Interviewer: The target is 7,8-dihydroneopterin aldolase from the NPAAA clade: MASSKSQCLGLGVFVILFSQVFSHTLAQAEATNPAEVEYSDKLILRGFTFYGFHGYAEEERKLGQKFLVDIDAWVDLKPAGKSGNTSDAVDYLKIYKVAKEVLEGPAFNILEHVVEKIATTVLTNHKKISAVRVKVVEPNVAIQDPIKYIGVEILRRRSDLLE

The starting nanobody, numbered sequentially along its chain, is: QVQLQESGGGLVQAGGSLRLSCTTSGRTSDIAPVSWFRQAPGEEREFVGAIIWSSSNTYYADSVKGRFTISRDNAKNTFYLQMNSLKTEDTAVYYCAARDDDATSTSLEDFYWGQGTQVTVSS

Computed backbone of the complex, before any changes:
Amino acid sequence: MASSKSQCLGLGVFVILFSQVFSHTLAQAEATNPAEVEYSDKLILRGFTFYGFHGYAEEERKLGQKFLVDIDAWVDLKPAGKSGNTSDAVDYLKIYKVAKEVLEGPAFNILEHVVEKIATTVLTNHKKISAVRVKVVEPNVAIQDPIKYIGVEILRRRSDLLE
Amino acid sequence: QVQLQESGGGLVQAGGSLRLSCTTSGRTSDIAPVSWFRQAPGEEREFVGAIIWSSSNTYYADSVKGRFTISRDNAKNTFYLQMNSLKTEDTAVYYCAARDDDATSTSLEDFYWGQGTQVTVSS
Repeated sequence: MASSKSQCLGLGVFVILFSQVFSHTLAQAEATNPAEVEYSDKLILRGFTFYGFHGYAEEERKLGQKFLVDIDAWVDLKPAGKSGNTSDAVDYLKIYKVAKEVLEGPAFNILEHVVEKIATTVLTNHKKISAVRVKVVEPNVAIQDPIKYIGVEILRRRSDLLE
Repeated sequence: QVQLQESGGGLVQAGGSLRLSCTTSGRTSDIAPVSWFRQAPGEEREFVGAIIWSSSNTYYADSVKGRFTISRDNAKNTFYLQMNSLKTEDTAVYYCAARDDDATSTSLEDFYWGQGTQVTVSS
């Protein structure tokens, strides 16, 4: 008698919890869906090369190395496309300058900090940009012979600035 | 190829100052740093500092911070190492170096080197 009632209540609770999780997941996906961002209009910045002294190893800090940087910046391009006015466009040279200042500036111990600094600065400086992808690669790793390349790539949305 | 020529070395009393010059020529990458190294007798070459060409940002070894300054001229072919408050342990041959843009590793083998200039700091 009591075990059957408990099993019925247990099944009902499970269904309710599954529905709440599913609804919460869908709401987050709609607000911050990376796939929708990927298909939106974007600025494409590829193939930047900078020398910097980022890294924790003494060789990286003292000898320096190349860093390859790619950036995608998601922004509605329709207003500039329709008007032809530079005032309606995001100036991609300012995005380039952010990458340059970070890579050629004070050294960081890890690439995760480098890409985070670039991403958050780009979003802060350009309110029209909804998301940014930043990739930084070390093609000539000084201390790891078996590894040809290491790097990090992040995607940051404007909502990530609130964290 | 890149050619490097140092000058300005000499004898100086402790606490004094010297300015070294490095003239570069050839196909130096505008994005590669130009570096100063030094080597005392019986020691390995030691990083002193570097300047990134395009931004003029500078980097220094802890042992010389606040005493040494790296700069470049407007023509972009001459770099300077201003050495102030010199100490006897600063005695070394000083080398100007430029990074080989085609290097596939991060090592001293990746640099083009000048012939060096002697700096001697007497007590």

Designer: All structures and binding effects here are computed, not measured.

Interviewer: The first variant has binder mutations Ile52Val and Ser55Arg in CDR2. Both original residues touch target Glu104, the serine with a hydrogen bond. What happens?

Designer: It scores far below the start, our baseline. No reliable binding pose emerges, so contacts cannot explain why.

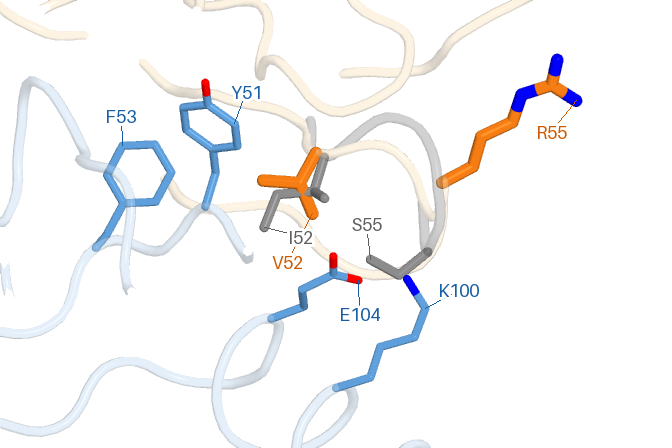
Ile52Val and Ser55Arg near target Lys100 and Glu104, with old side chains gray, new ones orange and target residues blue. Only one of the repeated predictions is pictured each time, with dashes for its possible hydrogen bonds; the text goes by what most predictions agree on, which may be fewer bonds.

Interviewer: What about Tyr59Phe in CDR2, with Ala103Val and Ser107Phe in CDR3? Tyr59 meets target Phe53 and hydrogen-bonds to the Glu104 and Gly105 backbone. Ala103's backbone bonds to target Asn140, and Ser107 grazes target Leu63.

Designer: The predicted effect is strongly negative, with no dependable pose. Losing the tyrosine hydroxyl may matter, but that mutation isn't isolated.

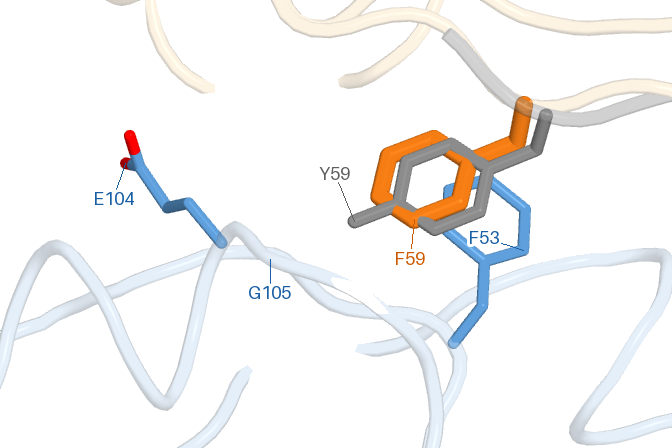
Tyr59Phe beside target Phe53, Glu104 and Gly105.

Interviewer: And Ile52Leu with Thr106Met? Ile52 rests against target Glu104, while Thr106, in CDR3, touches target Leu63 and bonds to the Asn140 backbone.

Designer: The pair is predicted to be advantageous and becomes the baseline. Leu52 reaches target Tyr51 as well as Glu104, Met106 meets target Glu59, Glu60, Gln65 and Ala142, and binder Arg99 gains a hydrogen bond to Tyr51. Broader packing from either mutation may be responsible.

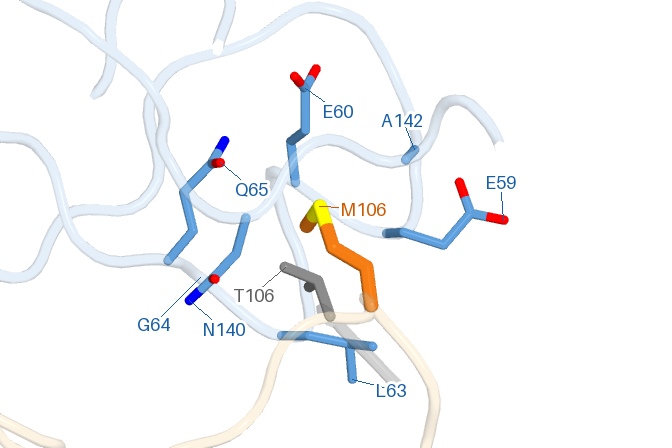
Thr106Met among target Glu59, Glu60, Gln65 and Ala142.

Interviewer: Take Ser55Leu, Asn57Arg and Leu108Gly. Ser55 and Asn57 hydrogen-bond to target Glu104, and Leu108, in CDR3, brushes target Leu63.

Designer: They are expected to reduce affinity sharply. The binder cannot be placed with confidence, so blaming the removal of Glu104's partners is only a guess.

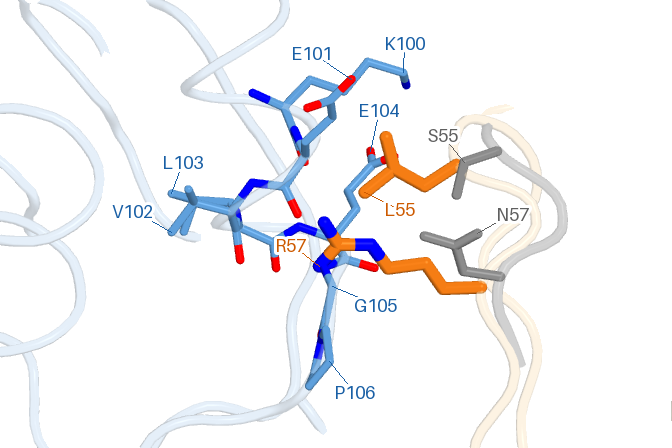
Asn57Arg and Ser55Leu, laid onto the earlier design's pose, near target Glu104 and Gly105.

Interviewer: How about Ala32Leu in CDR1 with Met106Arg? Ala32 touches target Tyr51, and Met106 lies against the target patch around Glu60.

Designer: They are predicted to be tolerated, scoring about level, so the baseline stays. Leu32 still touches Tyr51, and Arg106 forms a salt bridge with Glu60, perhaps offsetting the loss of methionine's wider packing.

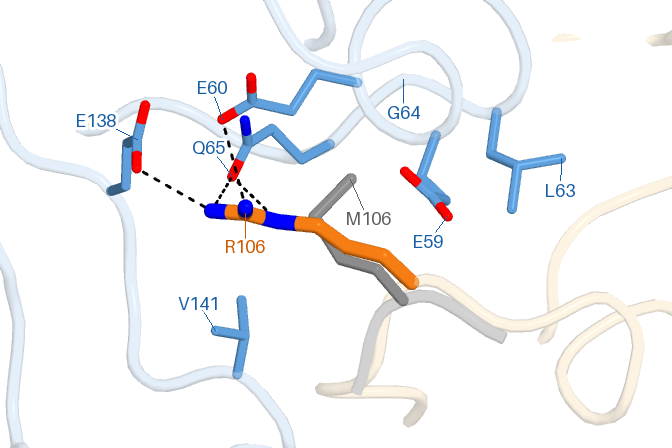
Met106Arg near target Glu59, Glu60 and Gln65.

Interviewer: What of Ser55Tyr, Arg99Tyr and Ala103Ile? Ser55 bonds to target Glu104, Arg99 in CDR3 to target Tyr51 and the Gly64 backbone, and Ala103 to target Asn140.

Designer: This scores far below the baseline and yields no trustworthy pose. Three hydrogen-bonding positions change together, leaving the cause unresolved.

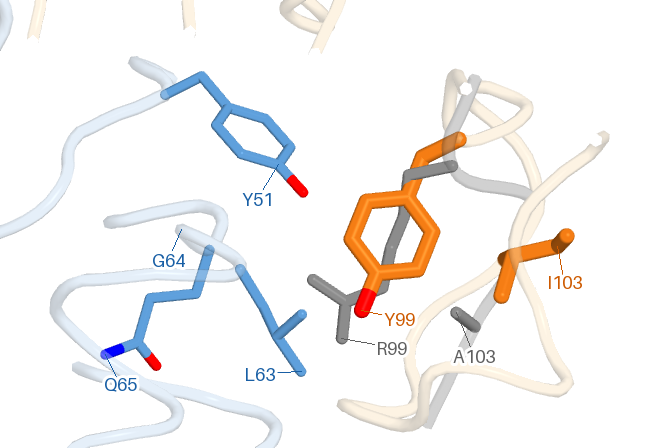
Arg99Tyr and Ala103Ile with target Tyr51, Leu63 and Gly64.

Interviewer: And Leu52Thr with Asp101Pro? Leu52 contacts target Tyr51 and Glu104. Asp101, in CDR3, holds target Lys66 by a salt bridge and a backbone hydrogen bond.

Designer: The predicted effect is negative. Thr52 only skims Glu104, Pro101 keeps just the backbone bond, and binder Arg99 loses its bond to Tyr51. Reduced packing and the missing charge could both contribute.

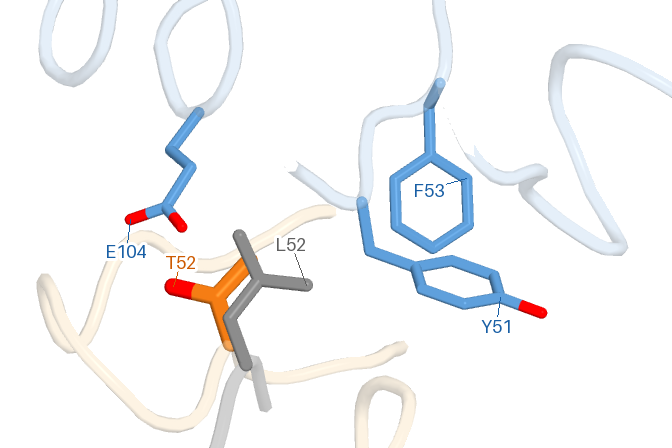
Leu52Thr beside target Tyr51, Phe53 and Glu104.

Interviewer: Consider Pro33Trp, Ser54Lys and Arg99Tyr. Pro33, in CDR1, sits against target Tyr51, Ser54 in CDR2 bonds to target Glu104, and Arg99 to target Tyr51 and Gly64.

Designer: The set is predicted to be very damaging. Trp33 spreads over target Tyr51, Phe53, Gly64 and Gln65, and Tyr99 bonds to target Asn140, but Lys54 finds no lasting partner. Extra packing apparently cannot replace the original hydrogen bonds.

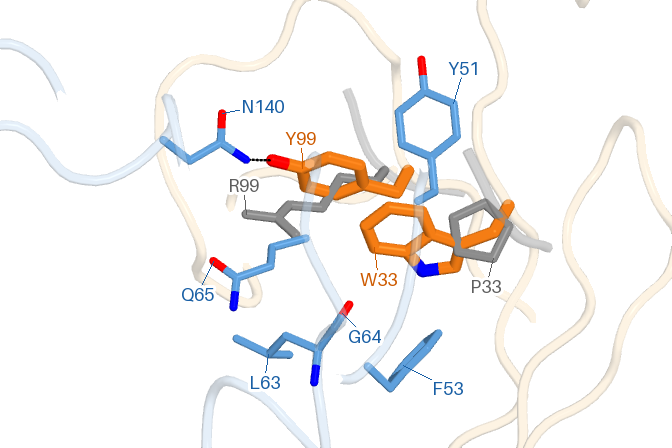
Pro33Trp and Arg99Tyr among target Tyr51, Phe53 and Asn140.

Interviewer: What do Pro33Met and Asn57Leu do? Pro33 touches target Tyr51, and Asn57 bonds to the backbone of target Glu104.

Designer: They are expected to reduce affinity greatly. Met33 adds target Phe53 and Leu57 meets target Gly105 and Pro106, but binder positions 55, 57 and 59 all lose their bonds to Glu104. That polar network seems important.

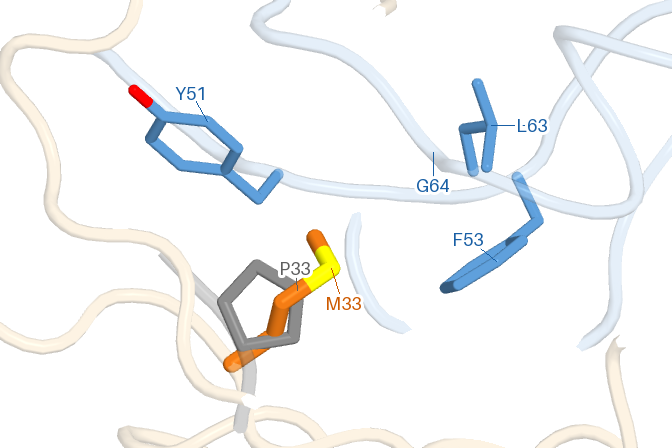
Pro33Met near target Tyr51 and Phe53.

Interviewer: And Pro33Val, Arg99Tyr and Ala103Lys? Pro33 and Arg99 share target Tyr51, Arg99 also bonds to target Gly64, and Ala103 to target Asn140.

Designer: This scores above the baseline and replaces it. Val33 covers target Tyr51 and Phe53, Tyr99 trades its hydrogen bonds for packing against Tyr51, and Lys103 keeps the backbone bond. Binder Phe47 gains Phe53, while Met106 and Leu108 settle against target Leu63. Better hydrophobic contact is the likely reason. Arg99Tyr also appears in two poor variants, so its companions evidently matter.

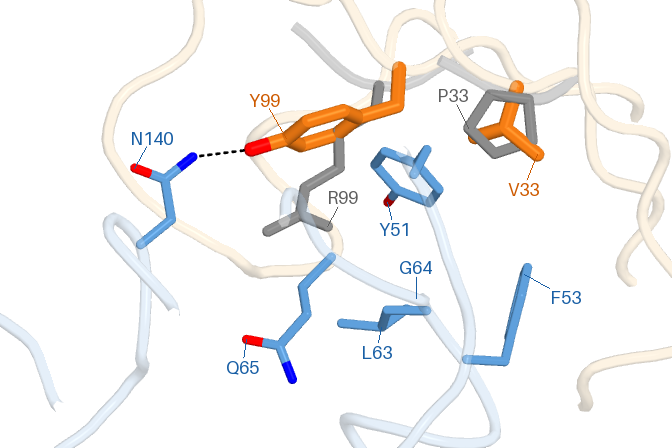
Arg99Tyr and Pro33Val by target Tyr51, Phe53 and Leu63.

Interviewer: How do Leu52Val and Ser105Leu fare? Leu52 spans target Tyr51 and Glu104, and Ser105, in CDR3, hardly reaches target Asn140.

Designer: The predicted effect is severely negative, without a credible pose. Valine may be too short at 52, though it never appears alone.

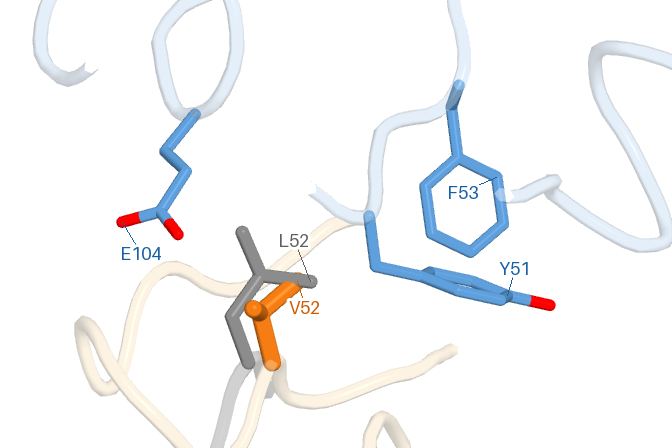
Leu52Val near target Tyr51, Phe53 and Glu104.

Interviewer: What about Asp101Trp and Leu108Glu? Asp101's backbone bonds to target Lys66, and Leu108 leans on target Leu63.

Designer: They are expected to enhance affinity, and both join the baseline. Trp101 keeps that bond and lies across target Thr49, Phe50, Tyr51 and Lys66. Glu108 retains Leu63 and adds a salt bridge to target Lys62. Binder Lys103's backbone bond moves to Lys66, and Thr104 takes over target Asn140. A broad ring plausibly suits these strands, and an acid the helix's lysine.

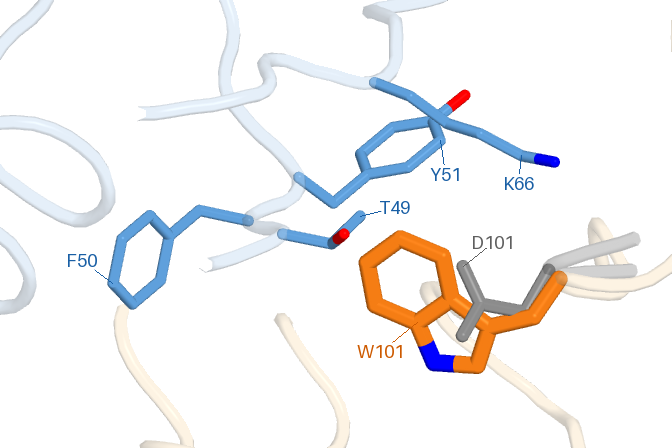
Asp101Trp against target Thr49, Phe50, Tyr51 and Lys66.

Interviewer: And Tyr99Arg with Phe111Asp? Tyr99 touches target Tyr51 and Lys66, and Phe111, in CDR3, covers target Leu63.

Designer: That variant scores far below the baseline. Arg99 keeps only Tyr51, Asp111 has no stable contact, and binder Ser54 and Lys103 lose bonds to target Lys100 and Lys66, respectively. A short, charged side chain is probably a poor cover for leucine.

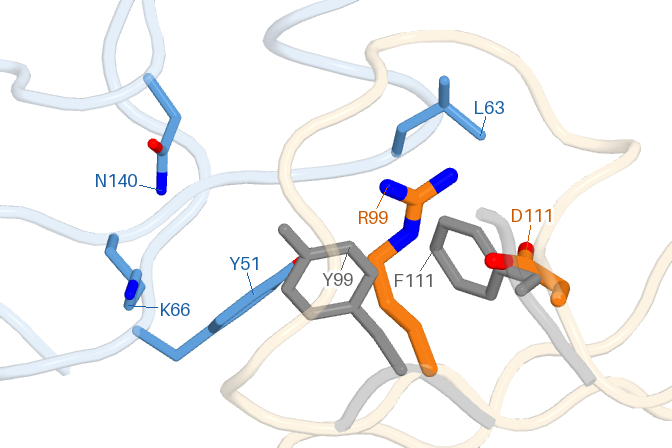
Tyr99Arg and Phe111Asp with target Tyr51, Leu63 and Lys66.

Interviewer: Take Ala32Val and Trp101Phe. Both original residues touch target Tyr51, and the tryptophan also meets target Thr49, Phe50 and Lys66.

Designer: They are predicted to be damaging. Val32 retains Tyr51, but Phe101 packs only against Thr49, though its backbone bond survives. The smaller ring likely covers too little surface.

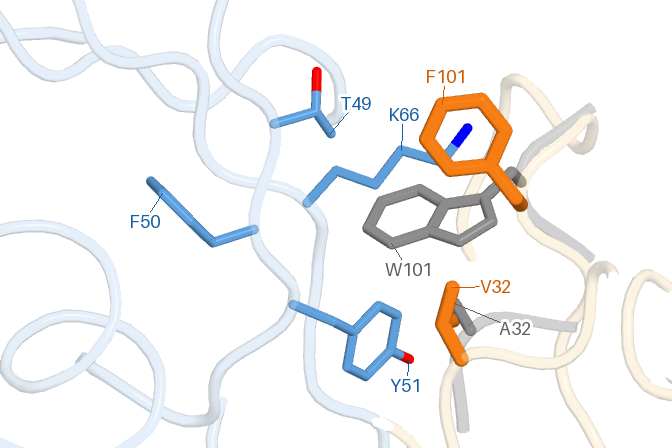
Trp101Phe and Ala32Val beside target Thr49, Phe50, Tyr51 and Lys66.

Interviewer: What of Leu52Ile, Trp101Lys and Met106Val? Leu52 meets target Tyr51 and Glu104, Trp101 that same strand surface, and Met106 now target Tyr51, Leu63 and Asn140.

Designer: The predicted effect is heavily negative. Ile52 adds target Phe53, but Lys101 merely grazes target Lys66, and Val106 loses Leu63. I suspect lost packing, and perhaps repulsion between the lysines.

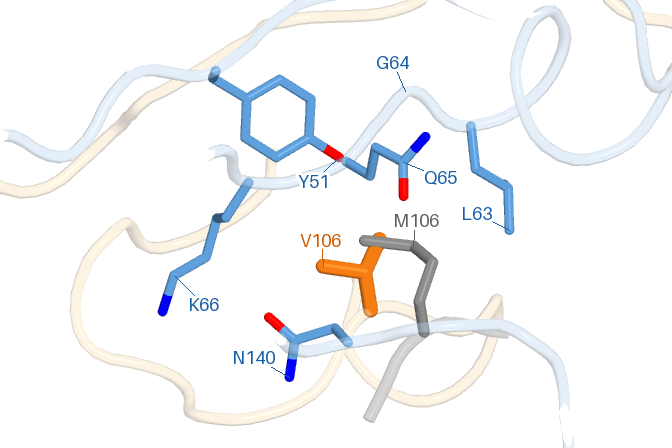
Met106Val among target Tyr51, Leu63 and Asn140.

Interviewer: How about Ser55Asp and Tyr99Asn? Ser55 bonds to target Glu104, and Tyr99 rests on target Tyr51 and Lys66.

Designer: The pair scores below the baseline. Asp55 puts a negative charge beside Glu104, which probably repels it. Asn99 touches and hydrogen-bonds to Tyr51 but misses Lys66.

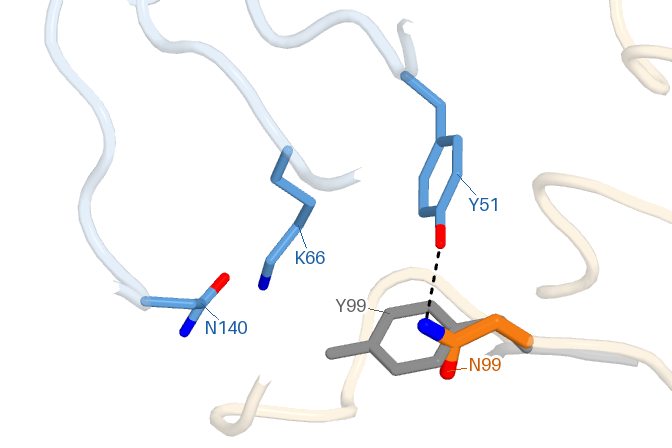
Tyr99Asn near target Tyr51, Lys66 and Asn140.

Interviewer: And Ala32Leu, Ser55Arg and Glu108Val? Ala32 touches target Tyr51, Ser55 bonds to target Glu104, and Glu108 engages target Lys62 and Leu63.

Designer: They are expected to reduce affinity. Leu32 adds target Lys66, Arg55 lies against target Lys100 and Glu104 without the hydrogen bond, and Val108 keeps only Leu63. Binder Trp101 also slips off target Phe50 and Tyr51. Those losses seem to outweigh the gains.

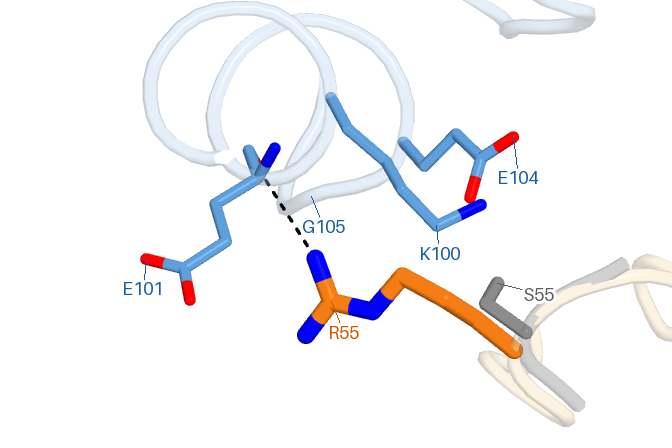
Ser55Arg beside target Lys100 and Glu104.

Interviewer: Which design is best overall?

Designer: The one carrying Pro33Val, Ile52Leu, Arg99Tyr, Asp101Trp, Ala103Lys, Thr106Met and Leu108Glu. It scores far above the start, with a confidently predicted interface: QVQLQESGGGLVQAGGSLRLSCTTSGRTSDIAVVSWFRQAPGEEREFVGAILWSSSNTYYADSVKGRFTISRDNAKNTFYLQMNSLKTEDTAVYYCAAYDWDKTSMSEEDFYWGQGTQVTVSS

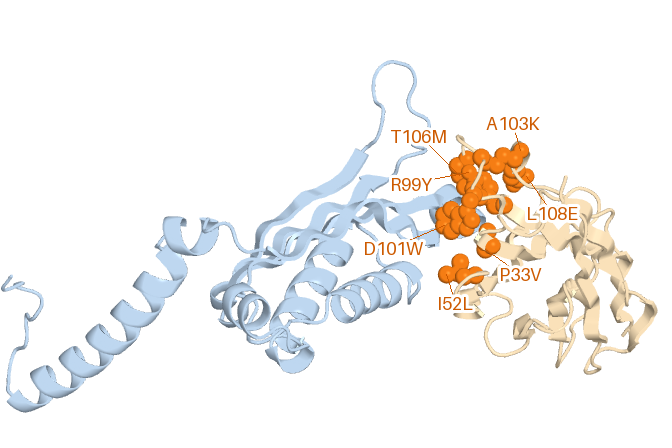
The whole final complex, with the target pale blue, the binder pale orange and side chains that differ from the start as orange spheres.

Interviewer: So what does this target want from a binder?

Designer: The mutations come in groups, so individual preferences are inferred, but the predictions favor three features. One is hydrophobic cover around target Tyr51 and Phe53, from a compact Val33, Leu52, an aromatic Tyr99 and a broad Trp101 that also reaches target Lys66.

Another is a polar network around target Glu104, made by binder Ser54, Ser55, Asn57 and Tyr59. Every variant that alters one of them scores lower.

The third is packing around target Leu63 by binder Phe37, Met106 and Phe111, with an acid at 108 facing target Lys62. Nearby, the CDR3 backbone supplies hydrogen bonds to target Lys66 and Asn140.

The predictions disfavor shrinking binder positions 52 or 101, replacing Phe111 with an acid, and swapping Glu104's small polar partners for bulky or charged side chains, even when new contacts appear.